# A nanobody against RsfS, one round at a time

Our target was the bacterial ribosomal silencing factor RsfS: MNLTLRDTLAVIAEAVSDKKGTEPVFLDLRGVVDYLDVICITSGETSLQNRAVADRVVERLKNCDIIPLSLQGYEDGSWILLDYGAFVVHVMLPELRSFYRLEELWSEGRLITV

We started from this nanobody, numbered sequentially rather than by an antibody scheme: QVQLVESGGGLVQAGGSLRLSCAASGSLAGLLAMGWYRQAPGKQRELVAAINNGGTTKYADSVKGRFTISRDNAKNTVYLQMNSLKPGDTAVYYCNLEKLPGGRLASYWGQGTQVTVSS

Predicted structure:
Amino acid sequence: MNLTLRDTLAVIAEAVSDKKGTEPVFLDLRGVVDYLDVICITSGETSLQNRAVADRVVERLKNCDIIPLSLQGYEDGSWILLDYGAFVVHVMLPELRSFYRLEELWSEGRLITV
Amino acid sequence: QVQLVESGGGLVQAGGSLRLSCAASGSLAGLLAMGWYRQAPGKQRELVAAINNGGTTKYADSVKGRFTISRDNAKNTVYLQMNSLKPGDTAVYYCNLEKLPGGRLASYWGQGTQVTVSS
Repeated sequence: MNLTLRDTLAVIAEAVSDKKGTEPVFLDLRGVVDYLDVICITSGETSLQNRAVADRVVERLKNCDIIPLSLQGYEDGSWILLDYGAFVVHVMLPELRSFYRLEELWSEGRLITV
Repeated sequence: QVQLVESGGGLVQAGGSLRLSCAASGSLAGLLAMGWYRQAPGKQRELVAAINNGGTTKYADSVKGRFTISRDNAKNTVYLQMNSLKPGDTAVYYCNLEKLPGGRLASYWGQGTQVTVSS
């Protein structure tokens, strides 16, 4: 991997935008927890759009030789998690995102402007 | 590493009530929510009710006003009070627990308890 963290998040943000994903949030957890560097949370309005957002993220990062360790929830599509080890990407329907309030779980994280 | 034990299902006449319980054991670090889903034969599993870690609840439209979800944090147990039961409520009811250990989703399901509402 030759990209900086900032460059990697920019690739993710562009991929999300390409498929009309909304409200992307990037939280820097370095120095807050020891299990992740960054969490990205974004939304699509349907399961189909969530899958399209996830597909685009995977495609664009693959072009940079960055491959996910695993995916969860892809077939259902309401909450897709892309696990890249050092960072994770959550793609959630807005209702689920609002209900689960993931940002509150990591409220001590620093918001990254991408 | 989470186990969910449901109880309280059974046969009840239309208009009757049942109370389902689901006790969670194991590691609950990162708990997001607990809830109930149901599945009738030939249908997809659907959300009935959920309660998040902060106590906010949500319900399927078909059960609003009739069902109430609650949680006893000390016992790690969630309850579904089902009133004014209808034959259309007949299904297997599954307890669900969602948690985010290490930032990754872990979802756990109980074995299900049958609820049958006769007319």

The structures and binding effects here were all predicted, so experiments might tell a different story.

## The CDR3 loop and the target's strands

The first round made the change R104→L, and predicted binding stayed about level. In the binder's CDR3, R104 had formed a salt bridge with target D83, hydrogen-bonded to the backbone of target G85 and leaned on target L36. Leucine kept only packing against D83, while binder E98 gained a hydrogen bond to target Y100. So the salt bridge from this position seemed replaceable. The parent, meaning the best design so far, remained the starting nanobody.

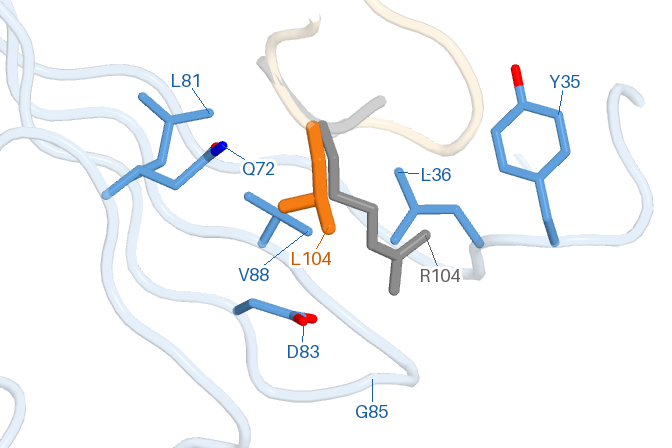
R104→L near target L36, D83 and G85, with the old side chain gray, the new one orange and the target's residues blue. Only one of the repeated predictions is pictured each time, with dashes for its possible hydrogen bonds; the discussion ignores those that don't recur across predictions.

Given G102→L, the next variant was expected to bind about as well as the parent. This CDR3 glycine had only grazed target Y35 and L36, whereas leucine rested against the Y35 ring. An extra hydrophobic contact there was apparently not enough to matter, and the glycine stayed.

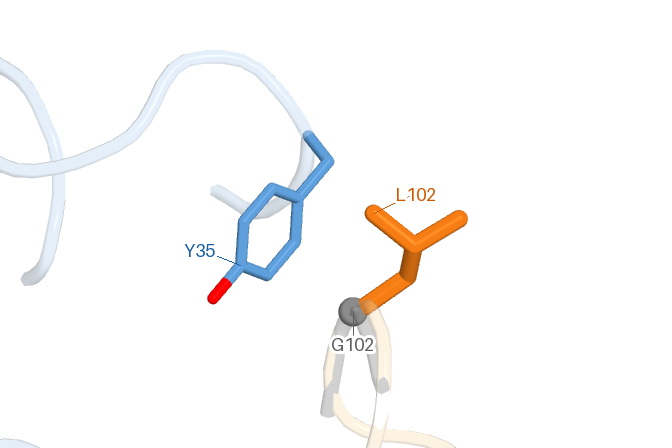
G102→L beside target Y35.

With L100→Y + G103→A + R104→A against the parent, the predicted advantage went to the parent. Binder L100 had nestled among target W79, H90, L102, L105 and W106, the backbone of binder G103 had hydrogen-bonded to H90, and binder R104 had paired with target D83. The variant could not be placed reliably. Tyrosine may have crowded the leucine's site, but we could not separate the three changes.

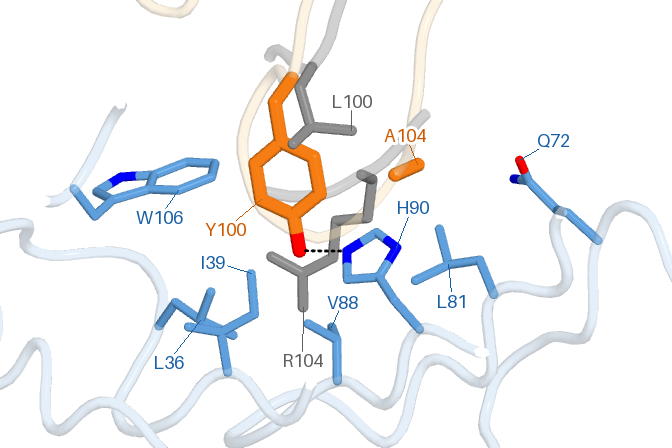
L100→Y and R104→A, with target L36, V88, H90 and W106.

## Around the target's W79, F99 and Y100

Modelled with the target, the E98→V variant seemed no different as a binder and was set aside. Valine, near the start of CDR3, lay against target Y100 as glutamate had, although binder L32 lost touch with target L102. That suggested the negative charge at position 98 was dispensable.

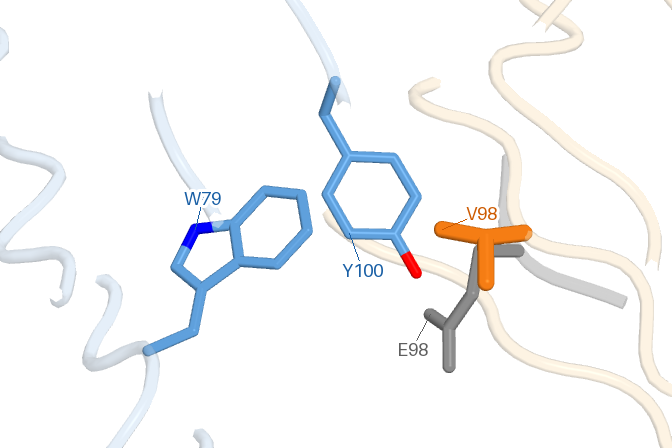
E98→V, with target W79 and Y100.

Then came L32→Y + K58→W, and honestly, the prediction looked like a large step backward. L32 in CDR1 had touched target W79, Y100 and L102, and K58 in CDR2 had lain along target F99. No trustworthy arrangement emerged for the variant. Perhaps this aromatic surface had no room for more rings, though either change could have been responsible.

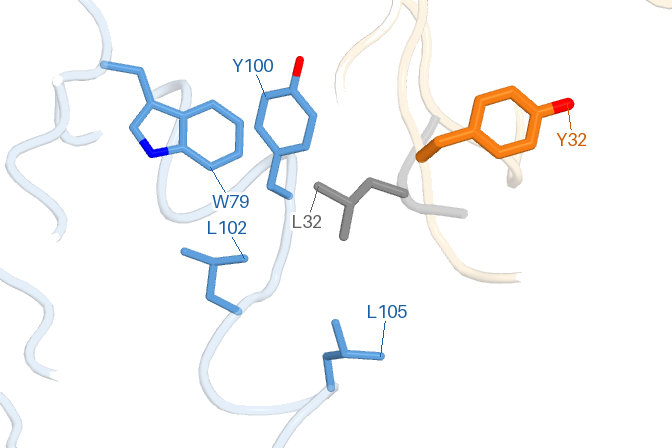
L32→Y among target W79, Y100, L102 and L105.

With L32→Y + N52→F + G103→D, predicted binding went down sharply. Besides repeating the CDR1 tyrosine, this round removed the CDR2 asparagine that had both packed against target F99 and hydrogen-bonded to its backbone. A phenylalanine side chain could not make that bond, and aspartate at binder position 103 may have brought negative charge too near target D83. Without a dependable model of the complex, these remained guesses.

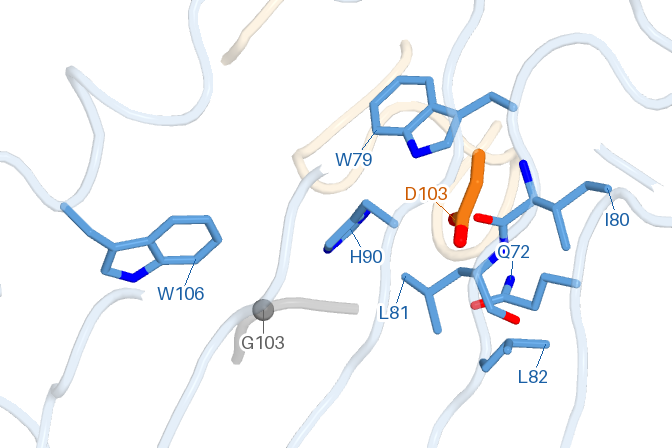
G103→D, laid onto the parent's pose, with target Q72, L81, H90 and W106.

Given R104→Y + L105→H, the variant was expected to fall short of the parent, and its position on the target was uncertain. Binder L105 had packed against target W79 while its backbone hydrogen-bonded to target Q72. The more polar histidine might have suited that tryptophan less well. We had already seen binder R104 give up its salt bridge harmlessly, but room for leucine need not have meant room for tyrosine.

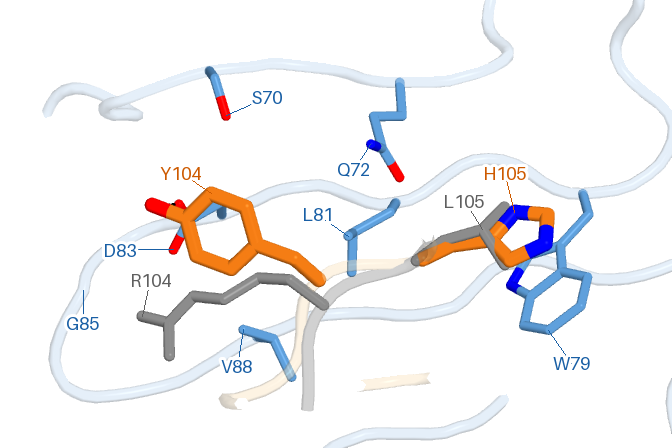
R104→Y + L105→H, with target Q72, W79, D83 and G85.

A33→I + L100→W versus the parent came out in the parent's favor for predicted binding. The small A33 in CDR1 had sat against target F99 and Y100, and binder L100 against the cluster around target W106. Both changes added bulk where the surfaces already met, so crowding was plausible, although there was no reliable structure to confirm it.

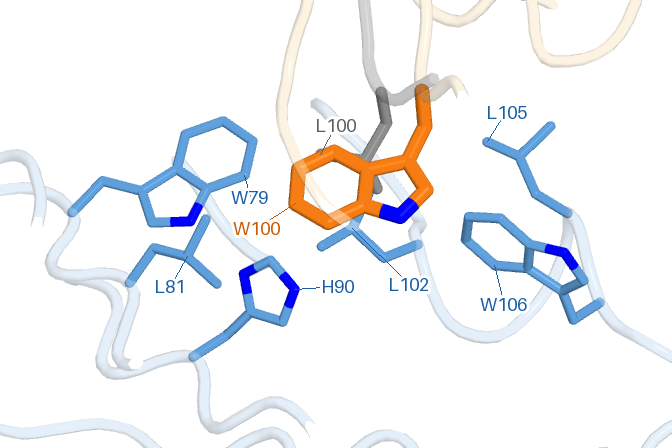
L100→W among target W79, H90, L102, L105 and W106.

In the modelled complex, E98→P seemed a far weaker binder, with no settled placement. Glutamate and valine had both packed against target Y100 from this position, so lost charge was an unlikely cause. Proline, with its constrained ring and missing amide hydrogen, more probably disturbed the backbone leading into CDR3. Our parent was still the starting design.

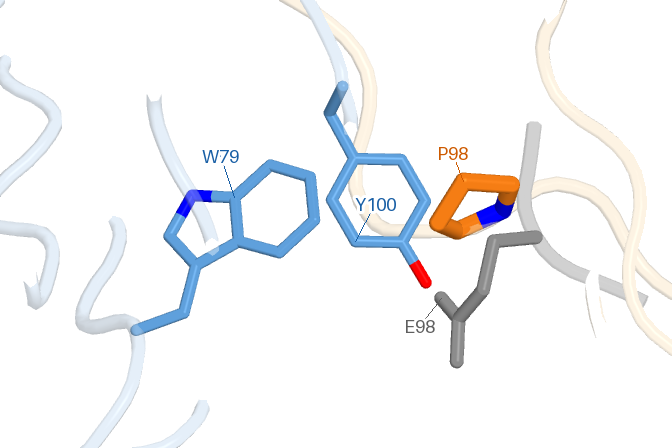
E98→P beside target W79 and Y100.

## CDR3 between the target's Y35, D83 and W106

Next was N53→S + G102→R + R104→L, which honestly looked like an improvement in predicted binding. Binder R102 now lay against target Y35, a ring well suited to arginine's flat, charged end. Binder L104 gave up the salt bridge and packed against target D83 and V88, and binder E98 gained a hydrogen bond to target Y100. Position 53 in CDR2 made no lasting contact before or after.

Since R104→L alone had been neutral, the gain presumably needed at least one of the other changes. All three went into the new parent.

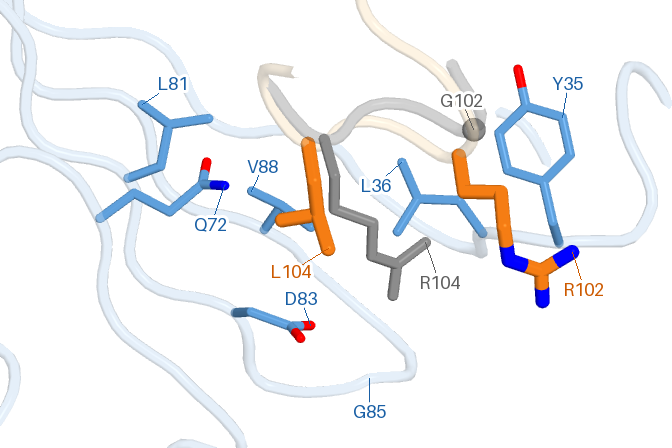
G102→R and R104→L, with target Y35, D83 and V88.

On changing L100→D, predicted binding went down. In this parent, the binder's leucine had touched target H90, L102, L105 and W106, a largely hydrophobic group. The variant found no convincing fit. The likely difficulty was that a short, charged side chain would have had to shed water there with little in return.

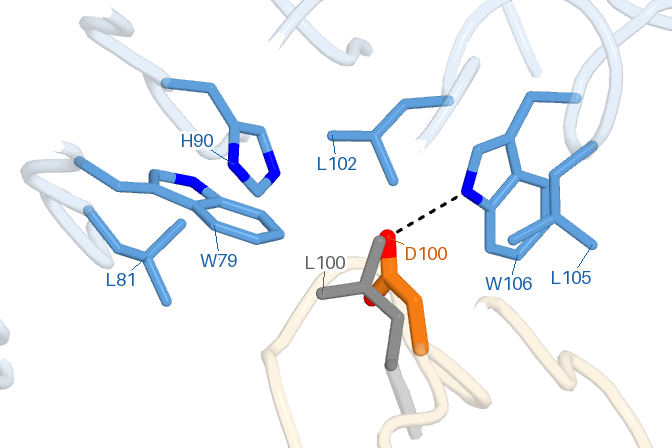
L100→D among target H90, L102, L105 and W106.

Given R102→N + L104→I, the variant was expected to bind less well than the parent. Asparagine still reached target Y35, but isoleucine kept only target D83 and lost V88. The backbone hydrogen bond from binder G103 to target H90 also disappeared. Branching closer to the backbone may have nudged the loop, or asparagine may have covered the ring less effectively than arginine.

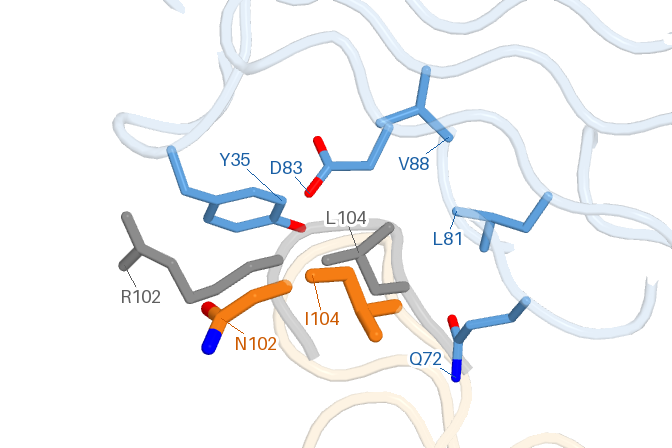
R102→N + L104→I, with target Y35, D83 and V88.

When G103→R was set against the parent, the predicted advantage went to the variant by a wide margin. Glycine had offered a backbone hydrogen bond to target H90. Arginine instead formed a salt bridge with target D83, hydrogen-bonded to the backbone of target Y35, and packed against target L36, D83, G85 and V88. Its long stem and charged tip appeared to suit an acid surrounded by hydrophobic neighbours.

Other contacts adjusted. Binder L104 traded target D83 for Q72, binder L100 left target H90, and binder E98 lost its hydrogen bond to target Y100. Because this was a lone change, we could credit the arginine, and the variant became the parent.

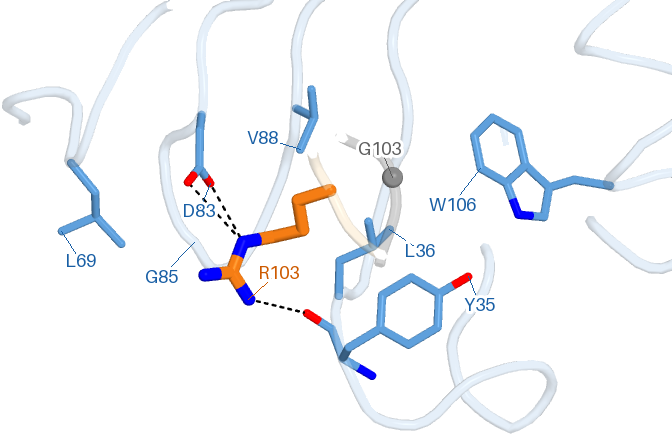
G103→R, with target Y35, L36, D83, G85 and V88.

Modelled on the target, L32→F + P101→V + R103→T seemed a much weaker binder. Threonine hydrogen-bonded to target D83 and still touched V88, but lost the salt bridge and the reach to Y35, L36 and G85. Binder F32 kept target W79 and Y100 while exchanging target L102 for L105, and binder V101 made no steady contact. Binder A33 and L104 also came away from target F99 and L81, respectively. Losing the arginine was the leading suspect, though it was not tested alone.

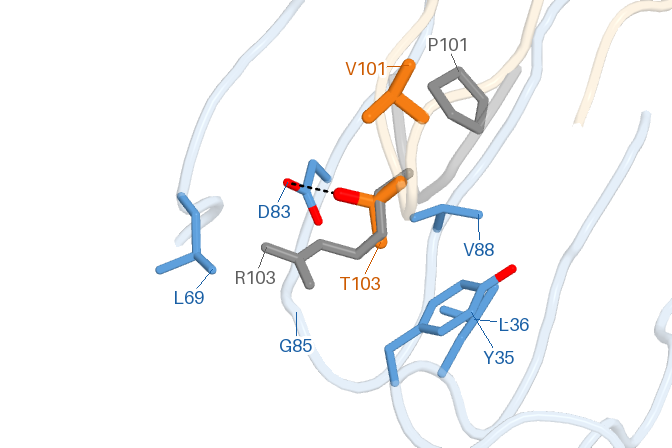
P101→V and R103→T, with target Y35, L36, D83 and V88.

Then came L100→Q + P101→V, and honestly, the prediction looked like a step forward. Glutamine kept target L105 and W106 but lost target L102, and valine gave up proline's faint brush with target Y35. Binder E98, L104 and L105 gained packing against target Y100, D83 and H90, respectively. Meanwhile, binder L32 left target W79, binder L104 left target L81, and binder R103 lost its hydrogen bond to target Y35.

These exchanges did not clearly explain the gain. Removing proline may have let the loop settle differently, but neither change was isolated. Both were carried into the new parent.

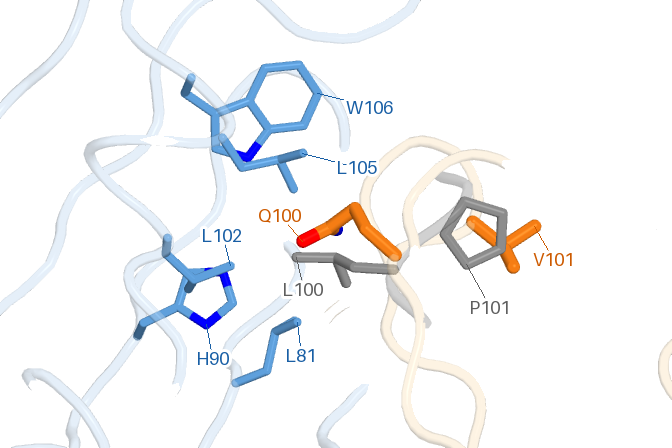
L100→Q + P101→V, with target H90, L102, L105 and W106.

## CDR3 and its neighbouring loops

With E98→W + R103→T, predicted binding dropped steeply. Tryptophan packed against target Y100, as glutamate had. Threonine again replaced the salt bridge to target D83 with a hydrogen bond, keeping V88 but not L36 or G85. Binder Q100 gained a hydrogen bond to target W106 and lost target L105, while the binder's own L105 lost target H90. A second large decline involving threonine suggested that a short, neutral side chain could not stand in for this arginine.

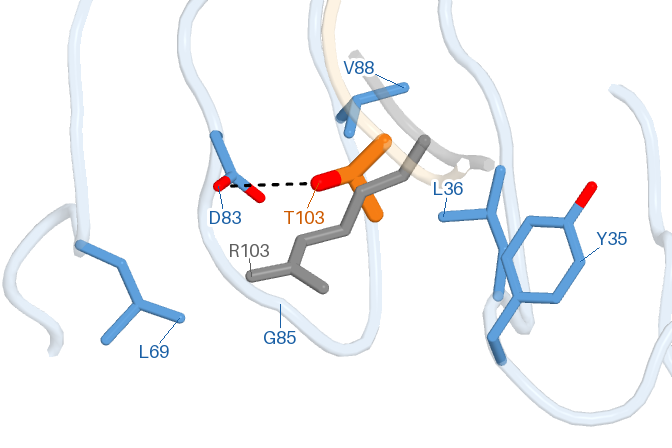
R103→T, with target L36, D83, G85 and V88.

Given A33→P + R103→S, the variant was expected to fall far short of the parent, and its placement was unresolved. Serine lacked both the charge and the length that arginine had brought to target D83 and its neighbours. Proline might also have distorted CDR1 where alanine had met target F99 and Y100, so both patches could have suffered.

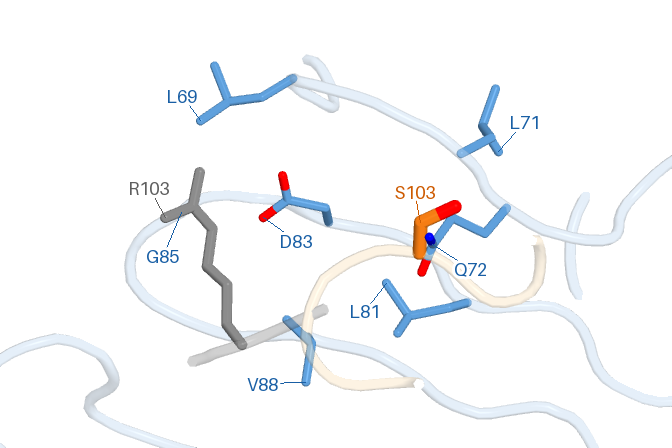
R103→S, laid onto the parent's pose, with target D83, G85 and V88.

Between A29→P + Q100→L + R103→G and the parent, predicted binding heavily favored the parent. Position 29 in CDR1 had no stable contact either way, and the restored leucine touched only target W106. Glycine merely skimmed the surface, leaving target D83 without its salt bridge. Binder L105 lost target L81 and H90, while binder L32 and L104 regained target W79 and L81, respectively. Those recovered contacts apparently could not offset the losses, of which the arginine was probably the greatest.

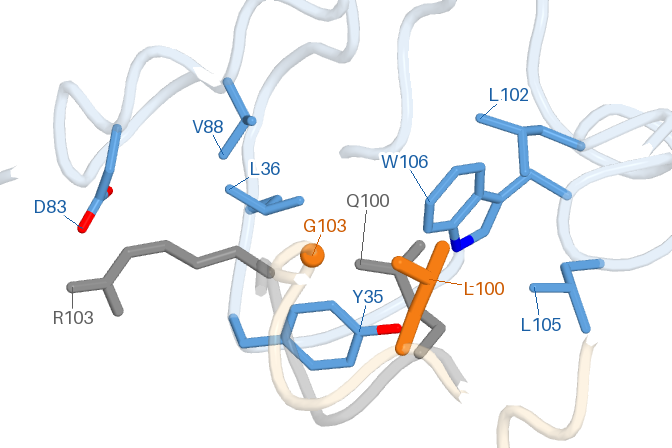
Q100→L and R103→G, with target L36, D83, V88 and W106.

Modelled in complex, I51→A + Q100→E + L105→E seemed a far weaker binder, and the nanobody shifted on the target. Binder E100 no longer held target L105 or W106. Binder E105 lost the packing against target W79, L81 and H90, and only grazed Q72, its former hydrogen-bond partner. In CDR2, A51 lost isoleucine's slight contact with target F99.

Binder A29 now met target Y35, and binder L32 and K99 met target W79, but binder L32, A50 and R102 left target Y100, F99 and Y35, respectively. Two acids facing largely hydrophobic surfaces plausibly drove the disruption, even with binder R103 still present.

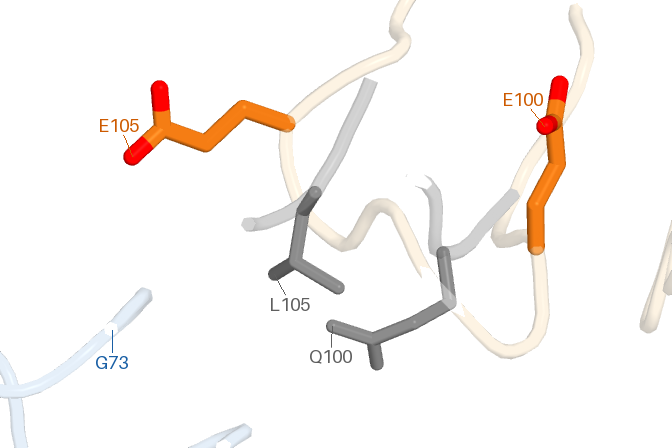
Q100→E and L105→E, with the parent laid onto the new pose and target G73 drawn.

## The whole interface

The best design came from round fifteen and carried N53→S + L100→Q + P101→V + G102→R + G103→R + R104→L. Its interface was modelled with confidence, and it was predicted to bind far better than the starting nanobody.

Its sequence was: QVQLVESGGGLVQAGGSLRLSCAASGSLAGLLAMGWYRQAPGKQRELVAAINSGGTTKYADSVKGRFTISRDNAKNTVYLQMNSLKPGDTAVYYCNLEKQVRRLLASYWGQGTQVTVSS

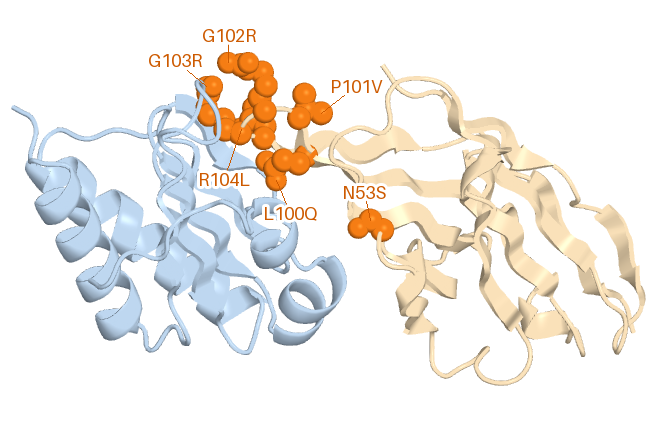
The final complex, with the target pale blue, the binder pale orange and the side chains that differ from the start as orange spheres.

So what did RsfS want? Most clearly, the predictions favored arginine at binder position 103, pairing with target D83 and lying along target L36, G85 and V88. Around it, the favored binder had R102 against target Y35, L104 against target Q72 and D83, and a hydrophobic L105 over target W79, L81 and H90, with its backbone bonded to Q72. Binder position 100 accepted a medium-sized, uncharged side chain beside target L105 and W106, with glutamine preferred when accompanied by valine at 101.

At target F99 and Y100, the predictions favored keeping binder L32, the small A33 and A50, the hydrogen-bonding N52 and the long K58, while position 98 tolerated glutamate or valine.

They argued directly against proline at binder position 98 and aspartate at 100. Less certainly, because the changes came in groups, they disfavored extra bulk facing target F99 and Y100, aromatic rings at binder position 100, glutamate at 100 or 105, and giving up the arginine at 103.